Target, the probable Fe(2+)-trafficking protein from Sutterella: MARMVNCVKLKKEAEGLDYPPFPGALGARIWREVSKEAWAEWTRLQTMMVNEYGLNLADLSARQHLMQQCERYFFGDAEGVQVPENFVPPKP

Starting antibody Fv: VH: QVQLQESGPGLVKPSQTLSLTCTVSGGSISNVFNLWSWIRQPPGKGLEWIGVIIPGFLRGYSPSLKSRVSISWDTSKNQFSLKLSSVTPADTAVYYCARRDLELGLRGLDYWGQGTMVTVSS VL: QSALTQPPSVSGTPGQSVTISCAGANNDIFKRDSVSWYQQLPGTAPKLMIYKVSNRPSGIPDRFSGSKSGNTASLTISGLQAEDEADYYCASSNGMLGFVFGTGTKLTVL

Co-folded model of the target and the binder:
Amino acid sequence: MARMVNCVKLKKEAEGLDYPPFPGALGARIWREVSKEAWAEWTRLQTMMVNEYGLNLADLSARQHLMQQCERYFFGDAEGVQVPENFVPPKP
Amino acid sequence: QVQLQESGPGLVKPSQTLSLTCTVSGGSISNVFNLWSWIRQPPGKGLEWIGVIIPGFLRGYSPSLKSRVSISWDTSKNQFSLKLSSVTPADTAVYYCARRDLELGLRGLDYWGQGTMVTVSS
Amino acid sequence: QSALTQPPSVSGTPGQSVTISCAGANNDIFKRDSVSWYQQLPGTAPKLMIYKVSNRPSGIPDRFSGSKSGNTASLTISGLQAEDEADYYCASSNGMLGFVFGTGTKLTVL
């Protein structure tokens, strides 16, 4: 039986990862709250960002930046502009 | 196939906030591989990139406008929006929305709206 | 001012080739082959003509070609036609999400 999680990105129950994708608090949270499907989508997006924006993964600052973007991608950031699901912007 | 259309007031008074909306059809703004952009062009001048959003993920703003600009989205209406605060007549321009598709590599801005003229004047 | 410099104008006669240059101040801006070119006819939105330095989207005539050498990208229009008279902009990625346009070039067909 596949391990199921309530995926924060897909907003539904889905098959989770077998193990945390990396050590630390973020990896553990992804393991608990992110599905295989959503993780695969992030992995593909991350690869495109590395290749198309010329990130050098030998550079610690590039890896830290990608980790920050990973957290932002799944769990949102306080600095991102996000419209709540039921918000309707005022019209002139 | 993908179509973009800008909407909003054509006239804005100085010191007010300019607010524009881009409606997308033929594709979802929630596609994480698309960057949804705002560009402007003052009359008789060149193109100026304003900023970009990947809804629910990342945003980026032109350094010269960063303090006054915000970009937001509404998935239920398949729209993304621009707000530019504290406008002056220098913000008079045609405003475009456009798409860039990461999945197809750096294809550039492949779909554009037709543009909407915004005049900042008393 | 833009990080990408283009000549303000170029001109040619029908049937000739013209080349529009796009020079970056920073060598890193062109390392990823992210250069794109846009044609803007009067009163219209820009149209993507070239992406990834040299690729043409479907429907763009092969007389439009792009290249890059060092810190300079070039758009070449061969077999110049009257309808090619327009403003032309190069653009490239600037940082992870950033995007920058060139200063623009008015092409006049004499």

The site is mostly helical, with the target's hydrophobic L45, M48 and M49 lying among E41, R44, E52 and Y53. At the start, VH F33 rests against E41, R44, L45 and M48, VH F57 covers L45, M49 and Y73, and VH E103 forms a salt bridge with R44. VL R32 and VL M96 meet the target around Y53.

Binder residues always carry VH or VL here, and bare residue names are the target's. Numbering runs sequentially along each chain and follows no antibody scheme. All the structures and changes in binding are computed predictions, with no measurement behind them.

The first design combines VH G56->R, VH R100->K and VL M96->F, and binding to the target probably improves over the start. In CDR-H3, VH R100 has no lasting contact, whereas the lysine forms a salt bridge with E52. In CDR-L3, VL F96 keeps the methionine's packing against M49, Y53 and H65 and adds L55, though a backbone hydrogen bond to Y53 goes. VH R56, in CDR-H2, lands near the like charges of K9 and K11, which looks unhelpful.

The pose also shifts, bringing VH L102 onto M48 and giving VH L106 a backbone hydrogen bond to E52, while VH R59 loses its bond to the E79 backbone. The salt bridge and the aromatic ring are plausible sources of the gain, but their effects can't be separated. This design becomes the reference, meaning the best so far and the base for further mutations.

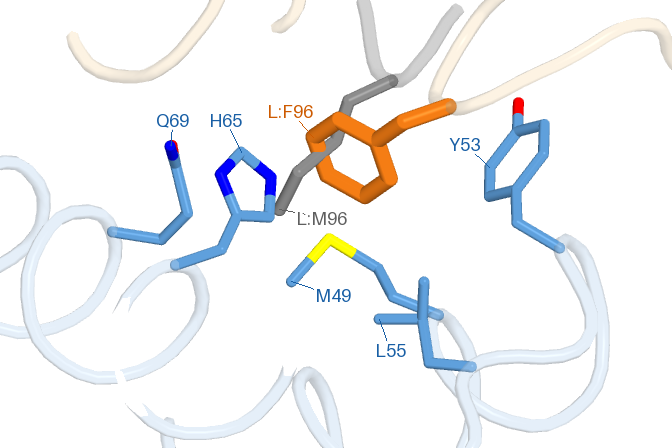
VL M96->F among target M49, Y53, L55, H65 and Q69, with the old side chain in gray, the new one in orange and the target's residues in blue. Each close-up shows one of several predicted models, with close polar atoms joined by dashes; the text goes by what most predictions agree on, which may be fewer bonds.

VH L58->V with VL R32->N, compared with the reference, is predicted to enhance affinity. In CDR-H2, the leucine lies against Q69 and the shorter valine against R72, which VH F57 now touches too. In CDR-L1, the arginine hydrogen-bonds to the backbone of N51, while the asparagine reaches the backbone of both N51 and E52 and stays against G54. A compact amide may suit this exposed main chain better than a long, flexible cation. VL F96 loses L55 along the way. Both mutations are carried forward.

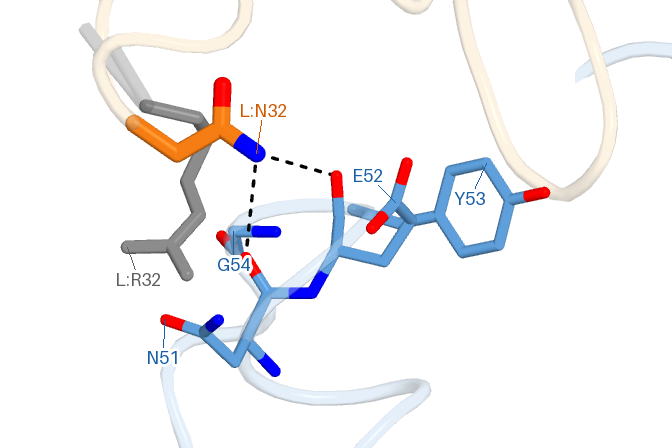
VL R32->N beside target N51, E52, Y53 and G54, with the old binder laid onto the new pose.

VH L106->R seems to enhance affinity in the model. This CDR-H3 position keeps its packing and backbone hydrogen bond with E52, and the arginine adds a hydrogen bond to N51. Its aliphatic stem presumably does the leucine's job while its tip finds a polar partner. VH K100 stops packing against E52 and VL S93 loses a bond to that residue's backbone, apparently an affordable cost. VH R106 joins the reference.

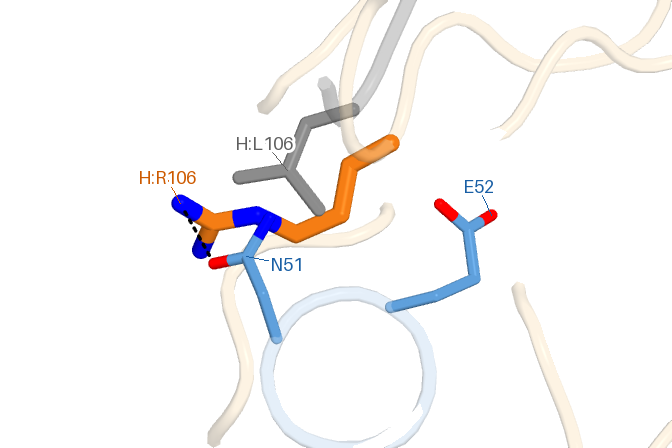
VH L106->R with target N51 and E52.

In simulations of the complex, the VH K100->L variant is predicted to bind far less favorably than the reference. The lysine pairs with E52, and leucine has no charge to offer that carboxylate. The variant can't be placed reliably on the target, so its contacts are unknown, but losing the salt bridge is the likely cause. Charge alone may not suffice, since the starting arginine makes no steady contact here. The lysine stays.

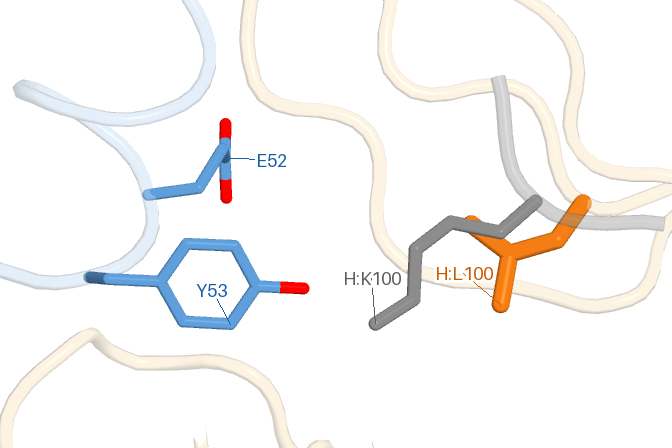
VH K100->L near target E52 and Y53.

According to the prediction, VH R56->G, VH V58->L and VL N32->R together make the binder much worse at holding the target. All three restore starting residues. The glycine lacks the backbone hydrogen bond to K9 that VH R56 makes in the reference, and the leucine trades R72 for Q69 and V83. VL R32 lies against Y53 and G54 without the asparagine's backbone bonds, and VH R106 lets go of N51. The thinner hydrogen bonding around N51 and E52 may explain much of the drop. The reference is unchanged.

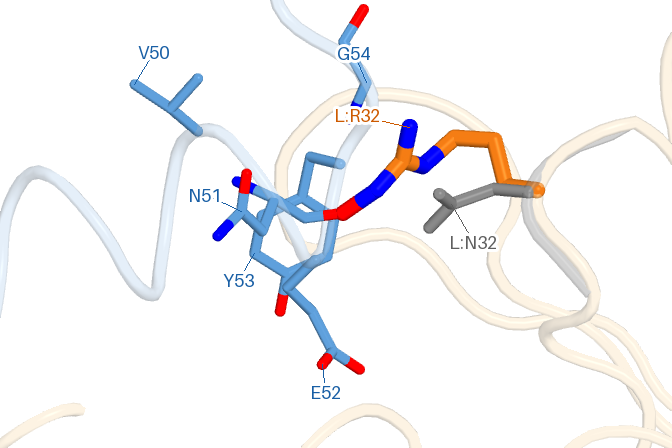
VL N32->R along target V50 to G54, with the old binder laid onto the new pose.

For the VH R59->M variant, binding probably deteriorates. In the reference, this CDR-H2 arginine is again hydrogen-bonded to the E79 backbone. Methionine instead sits against G80 and pairs its main chain with those of V81 and V83. That looks attractive locally, but VH V58 loses R72 and VH R106 loses N51, so engaging this loop may come at the expense of the helices. The mutation is dropped.

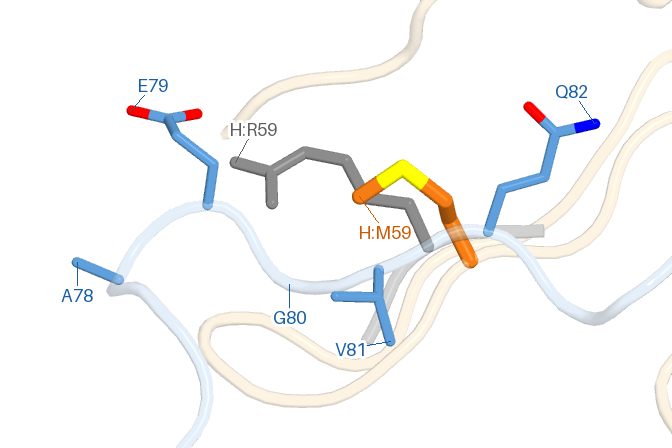
VH R59->M beside target A78, E79, G80, V81 and Q82.

The combination of VH V32->A, VH R56->F and VL F96->S is predicted to reduce affinity sharply. In the reference, VH V32 of CDR-H1 touches E41, VH R56 bonds to K9, and VL F96 nestles among M49, Y53, H65 and Q69. No dependable pose emerges for the variant. Serine could hardly fill the space of that ring, though the other two mutations may share the blame. None is kept.

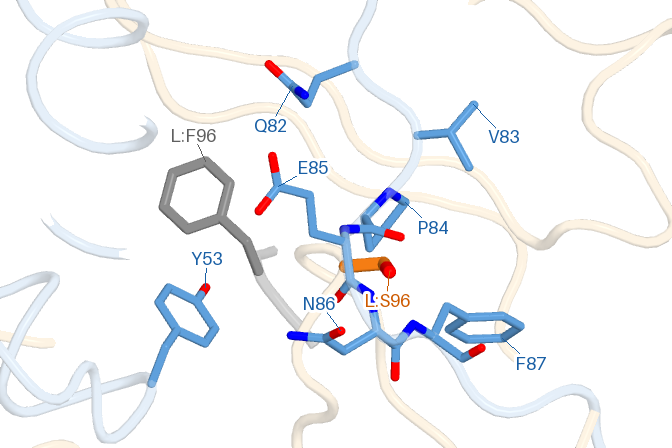
VL F96->S with target Y53 and Q82 to F87, the variant laid onto the earlier design's pose.

VL F99->R seems to diminish predicted affinity greatly. Neither residue at this CDR-L3 position makes sustained contact with the target, yet VH R106 and VL N32 both lose their hydrogen bonds to N51, and VL S93 comes off Y53. Direct contacts don't explain this. The phenylalanine may support the loops from within the Fv, where a charge would be hard to accommodate, and it stays in the reference.

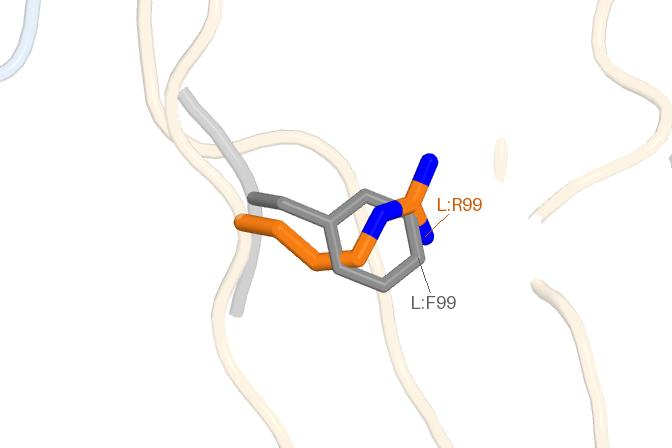
VL F99->R, with no target residue close enough to be drawn.

From the simulations, the design with VH V32->I, VH R106->G and VL L97->R is expected to bind much less favorably than the reference. The residues being replaced touch E41, N51 and E52, and Y53, respectively, and the new complex is too uncertain to read. Glycine removes the side chain that reaches N51 and may loosen CDR-H3, while VL R97 puts a charge where leucine meets an aromatic ring. Either could hurt, and the isoleucine can't be judged separately. The reference stands.

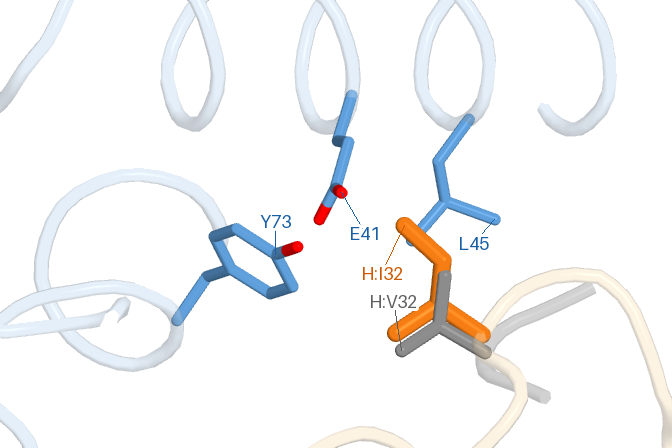
VH V32->I near target E41, L45 and Y73.

By the prediction, VH Y61->W plus VH L102->F makes the binder far worse at holding the target. VH Y61 in CDR-H2 only grazes Q82, while VH L102 in CDR-H3 fits against M48 and E52. Both replacements are bulkier, so crowding is a reasonable guess, but there is no trustworthy pose to check it against. Neither is carried forward.

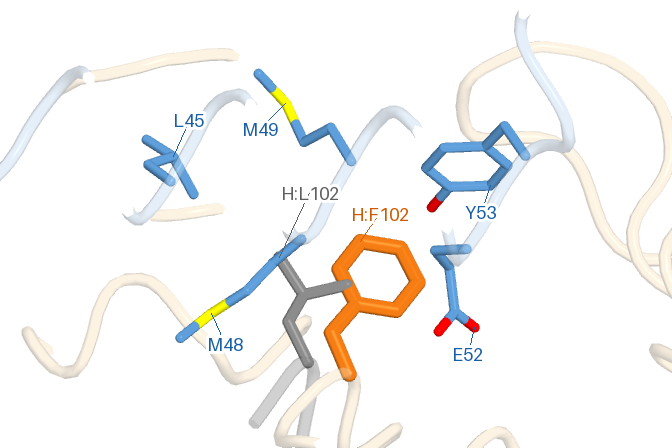
VH L102->F with target L45, M48, M49, E52 and Y53, the variant laid onto the earlier design's pose.

With VH F33->H and VH E103->N, binding probably deteriorates a great deal. VH F33 in CDR-H1 spans R44, L45 and M48, whereas the smaller, more polar histidine retains only M48. In CDR-H3, the asparagine still touches M48 but replaces the R44 salt bridge with a hydrogen bond. The pose moves as well. Packing and charge pairing appear to weaken together on the same stretch of helix, and the design is set aside.

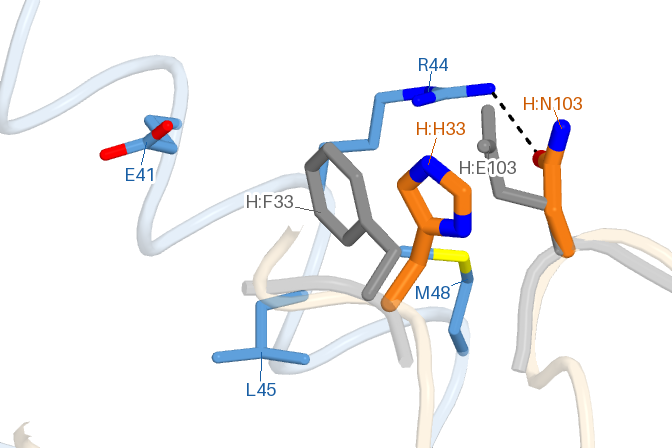
VH F33->H and VH E103->N facing target E41, R44, L45 and M48.

Compared with the reference, VH F33->Y, VH L102->Y and VH R106->Q are together predicted to reduce affinity severely. The original residues line the helix from R44 to E52, and the variant finds no convincing placement there. This is another large loss involving an aromatic in place of VH L102, which hints at limited room, but accompanying mutations cloud both cases. All three are discarded.

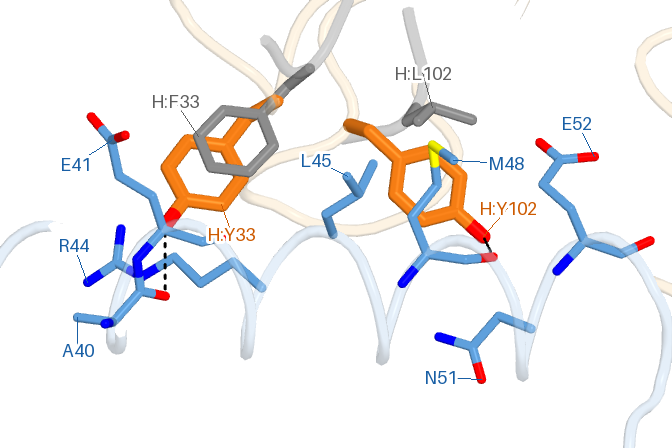
VH L102->Y and VH F33->Y with target residues including R44, L45, M48, N51 and E52.

VH F33->Y alone seems to leave modelled affinity about intact. Tyrosine covers R44, L45 and M48 just as phenylalanine does, so the ring appears to do the work and the hydroxyl adds little. That points to the CDR-H3 mutations, or their combination with this one, as the trouble in the previous design. With no clear gain, the reference keeps VH F33.

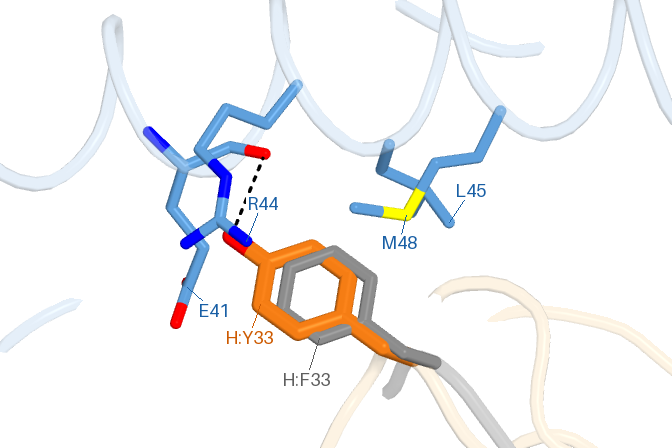
VH F33->Y against target E41, R44, L45 and M48.

The variant with VH R106->P and VL F96->Y is predicted to bind less favorably than the reference. The tyrosine preserves the ring's packing and adds a hydrogen bond to Q69, and VL S93 picks up bonds to E52. Proline, however, has neither a backbone NH nor a polar tip, and the arginine's contacts with N51 and E52 disappear. VH V58 also leaves R72. These losses plausibly outweigh the gains, and neither mutation is adopted.

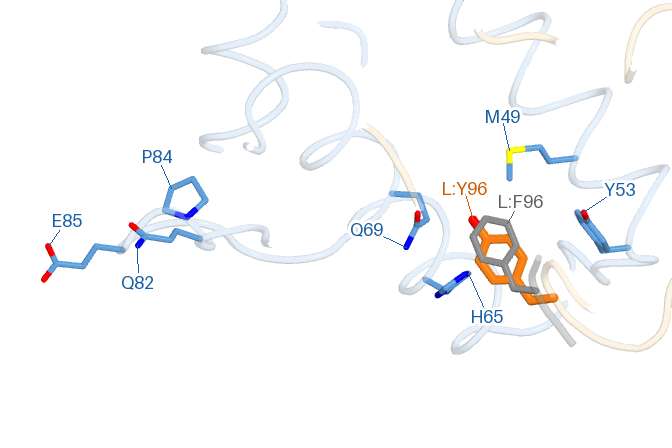
VL F96->Y among target residues including M49, Y53, H65 and Q69.

According to the prediction, VH R56->G, VH F57->R and VL F96->Y leave the binder much worse at holding the target. In the reference, VH F57 of CDR-H2 sits in a largely hydrophobic patch formed by W42, L45, M49, Q69, R72 and Y73. Arginine would remove the ring and bring a positive charge near R72. That makes it the leading suspect, although the variant's pose is unresolved and both other mutations also appear in earlier losing designs. The reference is retained.

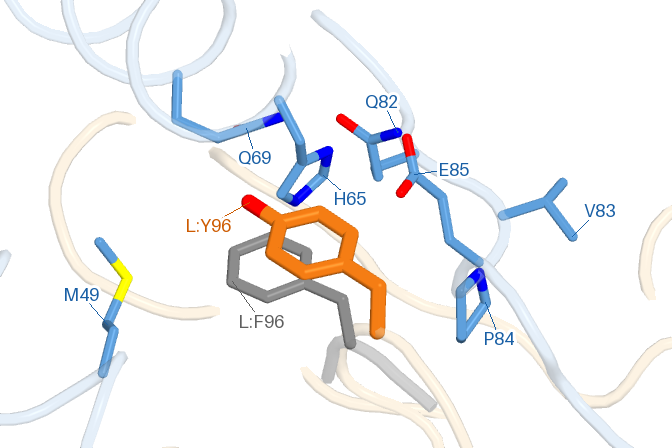
VL F96->Y with target M49, H65, Q69 and Q82 to E85, the variant laid onto the earlier design's pose.

The best design overall is the third, carrying VH G56->R, VH L58->V, VH R100->K, VH L106->R, VL R32->N and VL M96->F. It is predicted to bind far better than the start, with moderate confidence in the modelled interface.

Final Fv: VH: QVQLQESGPGLVKPSQTLSLTCTVSGGSISNVFNLWSWIRQPPGKGLEWIGVIIPRFVRGYSPSLKSRVSISWDTSKNQFSLKLSSVTPADTAVYYCARKDLELGRRGLDYWGQGTMVTVSS VL: QSALTQPPSVSGTPGQSVTISCAGANNDIFKNDSVSWYQQLPGTAPKLMIYKVSNRPSGIPDRFSGSKSGNTASLTISGLQAEDEADYYCASSNGFLGFVFGTGTKLTVL

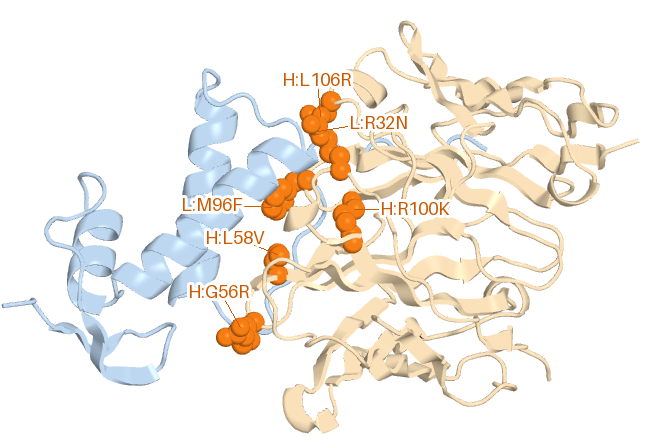
The whole final complex, with the target in pale blue, the binder in pale orange and the side chains that differ from the start as orange spheres.

For this target, the predictions favor a hydrophobic center with specific polar partners around it. The center takes aromatic rings at VH 33 (phenylalanine or tyrosine), VH 57 and VL 96, covering L45, M48, M49 and Y53, with leucines at VH 102 and VL 97 alongside. Around N51 and E52, they favor lysine at VH 100 and arginine at VH 106, both supported by single mutations. Asparagine at VL 32 for the target's backbone, valine at VH 58 against R72 and glutamate at VH 103 opposite R44 are favored too, on evidence from combined mutations only.

The predictions argue against removing the charge that pairs with E52, swapping VH R59 for methionine, or putting arginine in place of VL F99, even though that position has no steady contact with the target. More tentatively, avoid small or charged residues in the hydrophobic center, bulky rings at VH 102, and glycine or proline at VH 106.